An arginine projecting from a helix, beside a short exposed strand, marks the binding site on large ribosomal subunit protein uL10 from Hydrogenovibrio crunogenus. The binder is a nanobody whose CDR3 loop lies against this arginine.

Target sequence: MALNIEDKKAVVEEVSAIIAEAGSMVAAEYRGLTVEQLTELRSKAREANVSVRVVKNTLVRRAVAGTKFEDMAETFSGPLIFAFSGEELGNAARVFKDFSKANEALVVKSLSIGEGVMDASQLAAIAALPTYDEALSKLLYVMKEPVAKVARGLVAIKEQKEAEAA

Starting nanobody: DVQLVESGGGLVQPGGSLRLSCAASGFTFSDYAMGWFRQAPGKEREFIGAIDWNGFPDFYAISEKGRFTISRDNSKNTLYLQMNSLRPEDTAVYYCAKLREIGFFDEDSPLYWGQGTLVTVSS

Every structure and effect on binding described here is computed, not measured. Each design modifies the template, the best design so far. Residues are numbered sequentially along each chain, not by an antibody scheme.

## Design 1: F56D, P57V, E101D

In CDR2, F56 rests on target R31, and P57 on target Y30, R31 and P79; in CDR3, E101 touches target R53. Together the changes bring a large predicted gain and become the template. D56 makes a backbone hydrogen bond with R31, while V57 keeps Y30 and P79. D101 adds a salt bridge to target R42 and a hydrogen bond to the target V54 backbone. The shorter acid may fit better between helix and strand, though its contribution is not isolated.

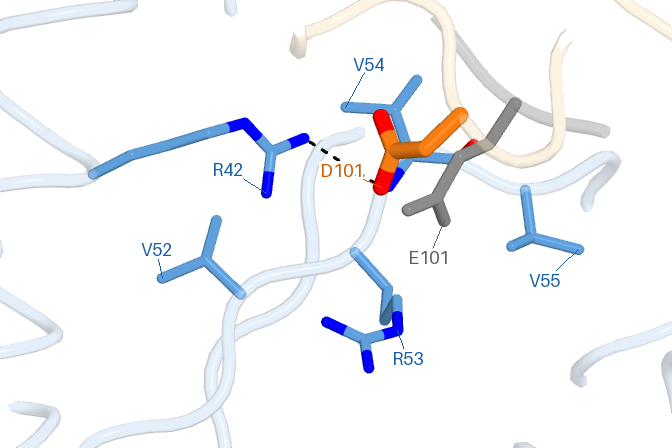
E101D, with the old side chain gray, the new one orange, and target R42, R53 and V54 among the blue residues. Throughout, dashed lines are the polar contacts of just the one model drawn; some don't hold up in repeat predictions, and the text doesn't count them.

## Design 2: T28W, W53E

T28 in CDR1 grazes the target's N-terminal region, while W53 in CDR2 covers target V54, V55 and K56. The pair is predicted to be severely damaging. No reliable binding mode emerges, perhaps because glutamate cannot replace the broad nonpolar face of tryptophan.

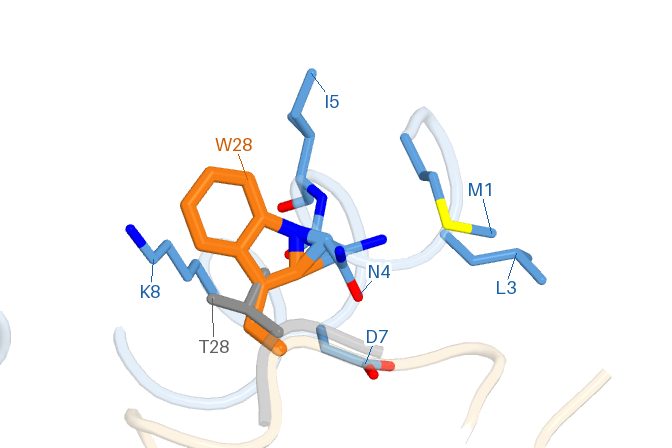
T28W near target L3, N4 and K8.

## Design 3: S30D, I102L

S30 in CDR1 has a backbone hydrogen bond with target K56, and I102 in CDR3 contacts target Y30 and V54. These changes are predicted to be advantageous and are carried forward. The earlier contacts persist, and L102 adds a backbone-to-backbone hydrogen bond with V54. Leucine may let the loop settle against the strand, while D30 may complement the lysine's charge.

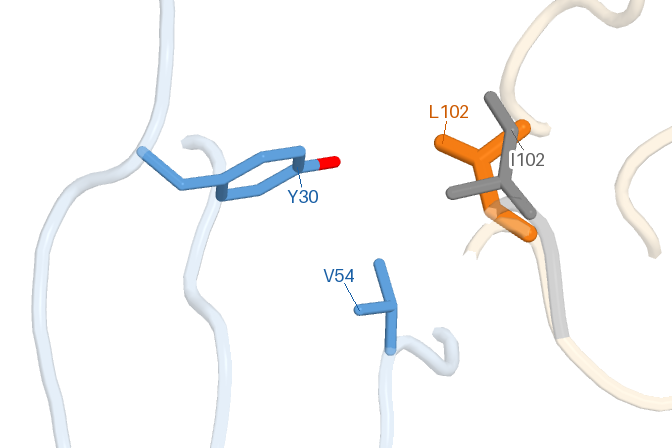
I102L with target Y30 and V54.

## Design 4: W53D, Y112H

W53 lies across target V54 to K56, whereas Y112 in CDR3 only brushes target D7. A large predicted loss follows. D53 retains only K56, H112 has no stable contact, and the salt bridges from binder K98 and D101 disappear. Uncovering the two valines is a plausible cause.

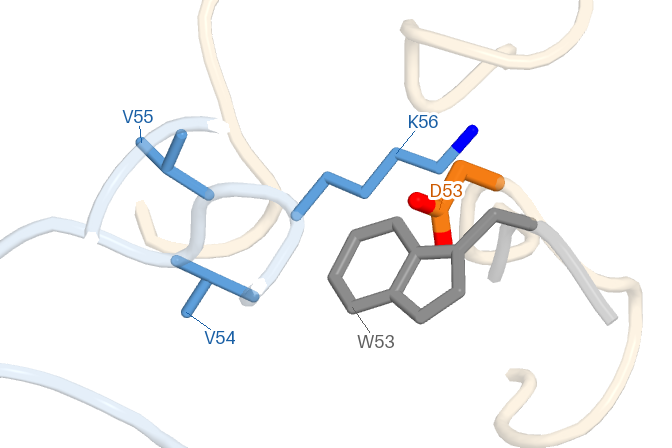
W53D beside target V54, V55 and K56.

## Design 5: W53P, G103Y

Proline replaces the tryptophan over target V54 to K56, and tyrosine replaces a CDR3 glycine whose backbone bonds to target R42. The combination is predicted to be very harmful. Y103 reaches target L41, R42, V52 and I81, but P53 makes no lasting contact, suggesting that the new packing cannot compensate for the missing indole.

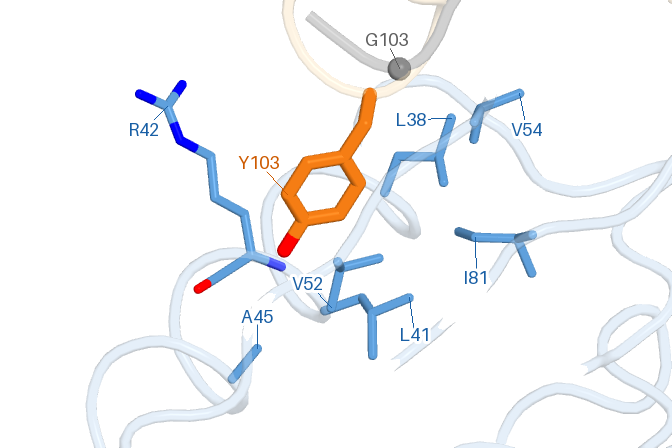
G103Y among target L41, R42, V52 and I81.

## Design 6: D101T

Binder D101 pairs with target R42 and bonds to the target V54 backbone. This single change produces a large predicted loss, leaving the nanobody without a dependable placement. Threonine is similar in size but neutral and branched, so the carboxylate probably matters.

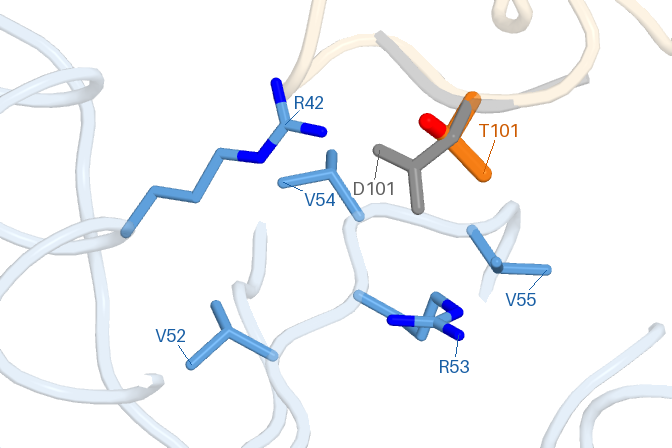
D101T with target R42 and V52 to V55.

## Design 7: D56K, G103E

D56 forms a salt bridge and backbone hydrogen bond with target R31, and G103 bonds to target R42. The design is predicted to be strongly damaging, and its complex cannot be modelled with confidence. Lysine may repel R31, or glutamate may sit poorly among the nonpolar residues beside R42.

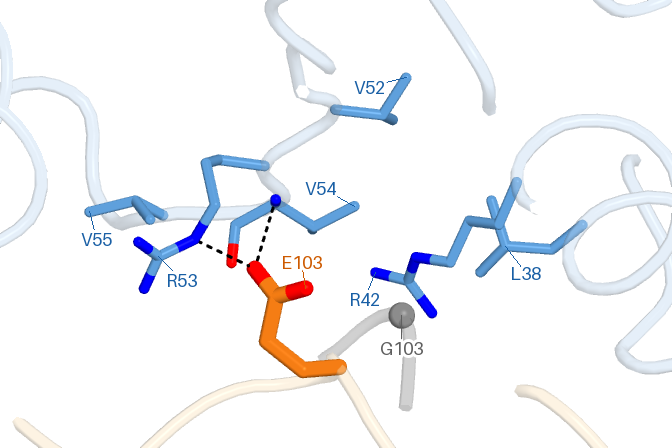
G103E near target L38, R42 and V52.

## Design 8: V57L, F104Y

V57 touches target Y30, R31 and P79, and F104 in CDR3 leans on target R42. The changes are predicted to be probably harmful, so the template stands. L57 keeps the same partners and Y104 adds a hydrogen bond to R42, but binder Y32 and D56 each lose one. The extra bulk may shift the loops.

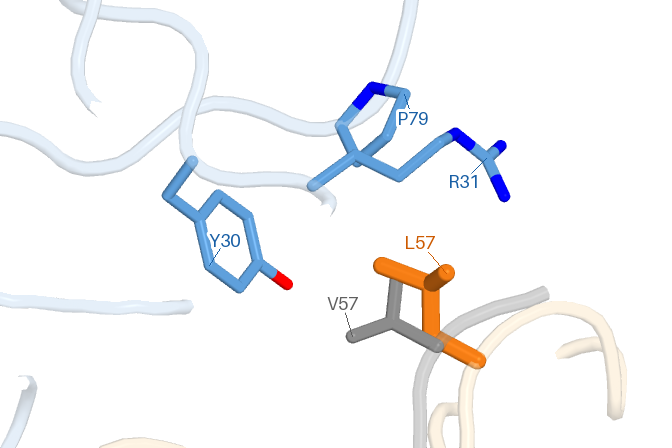
V57L against target Y30, R31 and P79.

## Design 9: F59E

F59 in CDR2 nestles among target Y30, T34, V35 and L38. Glutamate here is predicted to be highly damaging. No trustworthy arrangement remains, most likely because a charge replaces an aromatic ring on a largely nonpolar patch.

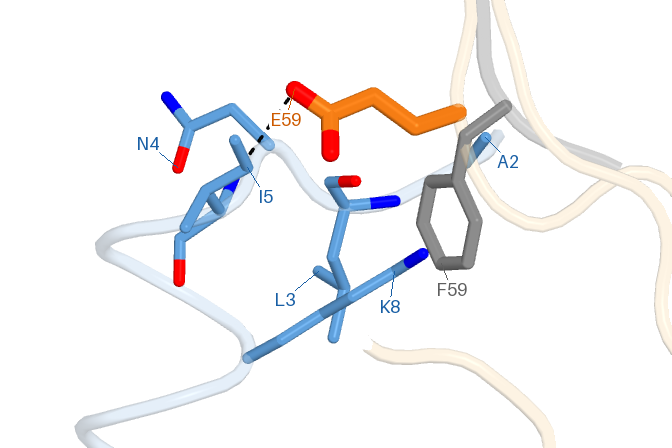
F59E, with the old binder laid onto the new pose and target A2 to I5 and K8 drawn.

## Design 10: F104R

The ring of binder F104 lies against target R42. Arginine gives a slight predicted gain and enters the template. R104 still rests on R42; arginines can stack despite their like charges, but the contacts do not explain the improvement.

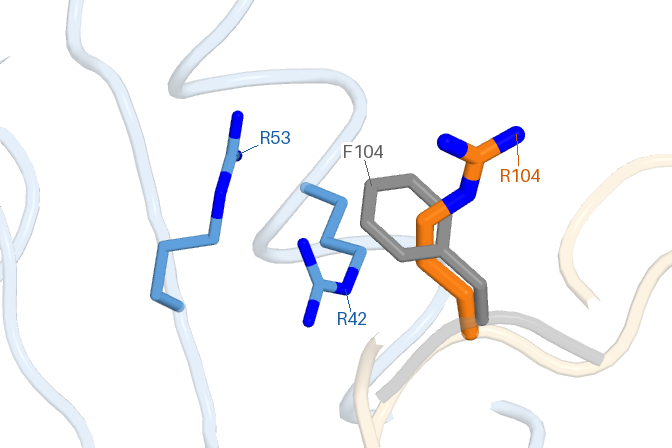
F104R beside target R42 and R53.

## Design 11: D56F, V57A, R100E

D56 pairs with target R31, V57 touches target Y30 and P79, and R100 in CDR3 forms a salt bridge with target E14. The predicted loss is large. Both salt bridges vanish, A57 no longer reaches P79, and E100 sits near the like charge of E14. Repulsion and reduced packing may both contribute.

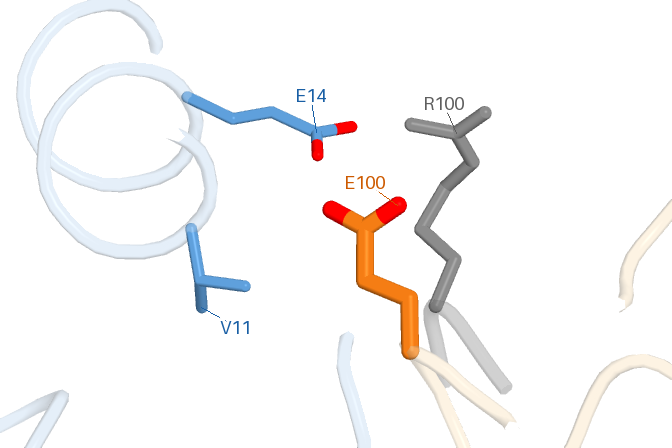
R100E with target V11 and E14.

## Design 12: T28L, G103Y

T28 has no persistent partner, while G103 bonds through its backbone to target R42. The pair is predicted to be tolerated, with no clear gain, and is not kept. L28 meets target N4 and K8, and Y103 contacts target L41, R42, V52, V54 and I81. Binder D101, however, loses its salt bridge and hydrogen bond, possibly cancelling the benefit. This tolerance points to W53P as the likelier problem in design 5.

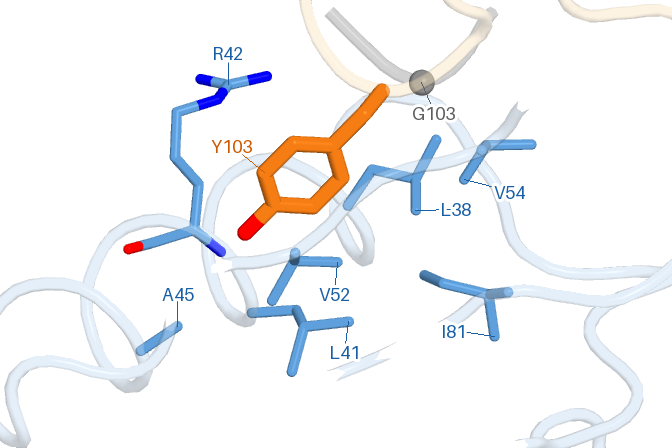
G103Y amid target L41, R42, V52, V54 and I81.

## Design 13: D56G

Binder D56 holds target R31 by both a salt bridge and a backbone hydrogen bond. Removing its side chain is predicted to be harmless, though the template keeps aspartate. Glycine preserves the backbone bond, suggesting that the salt bridge is dispensable.

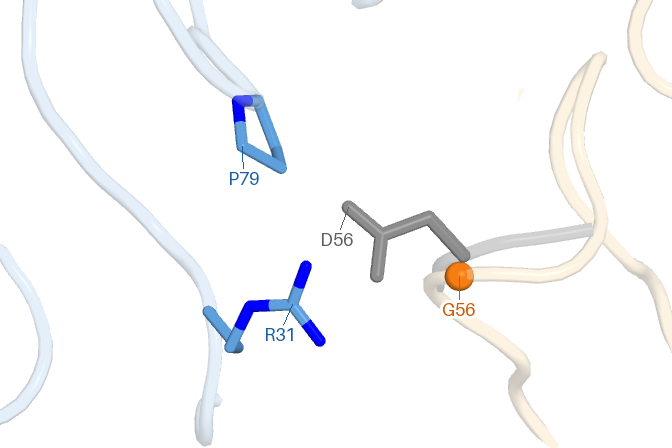
D56G near target R31 and P79.

## Design 14: Y32F, E107P

Y32 in CDR1 bonds to the backbone of target D7 and touches target V11; E107 in CDR3 has no regular contact. The result is a large predicted loss, with no convincing binding geometry. Phenylalanine lacks the bonding hydroxyl and proline may distort CDR3, so either could be responsible.

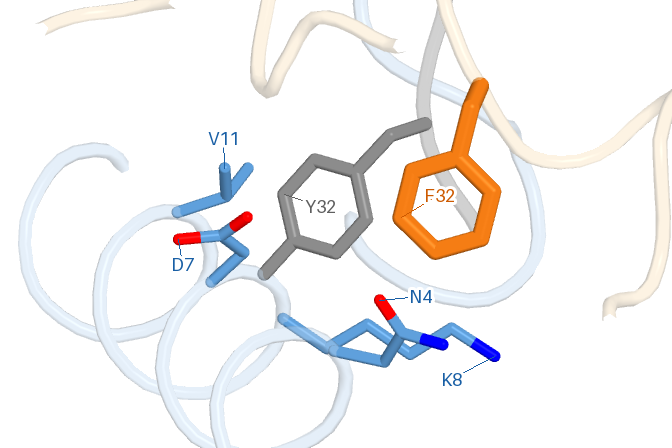
Y32F with target D7, K8 and V11.

## What the predictions favor

Design 10 is the best overall, combining S30D, F56D, P57V, E101D, I102L and F104R for a large predicted gain over the start and a confidently modelled interface.

Final nanobody: DVQLVESGGGLVQPGGSLRLSCAASGFTFDDYAMGWFRQAPGKEREFIGAIDWNGDVDFYAISEKGRFTISRDNSKNTLYLQMNSLRPEDTAVYYCAKLRDLGRFDEDSPLYWGQGTLVTVSS

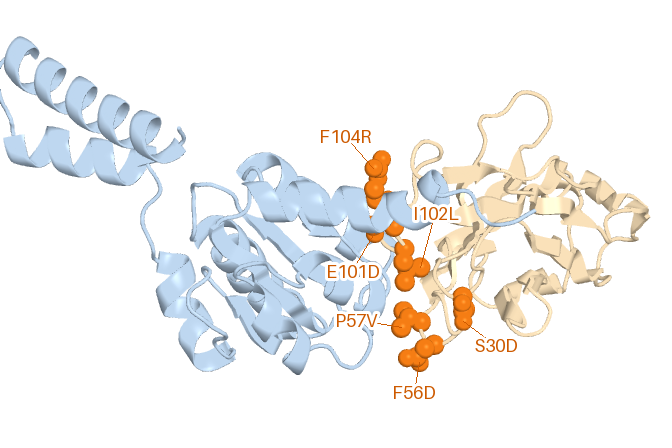
The final complex, with the target pale blue, the binder pale orange and side chains that differ from the start as orange spheres.

The predictions favor a binder with aspartate at 101, linking target R42 to the V54 backbone, and an aromatic ring at 59 on the patch around target Y30 and L38. Combined changes also support tryptophan at 53 and leucine at 102 against target V54 and, less directly, valine at 57, tyrosine at 32 and arginine at 100 facing target E14.

Other binder positions allow more freedom: 56 accepts aspartate or glycine, 104 slightly prefers arginine to phenylalanine, and 103 can accommodate tyrosine. The changes to avoid are acids at 53 or 59, proline at 53, loss of the carboxylate at 101 and, probably, like charges opposite target E14 or R31.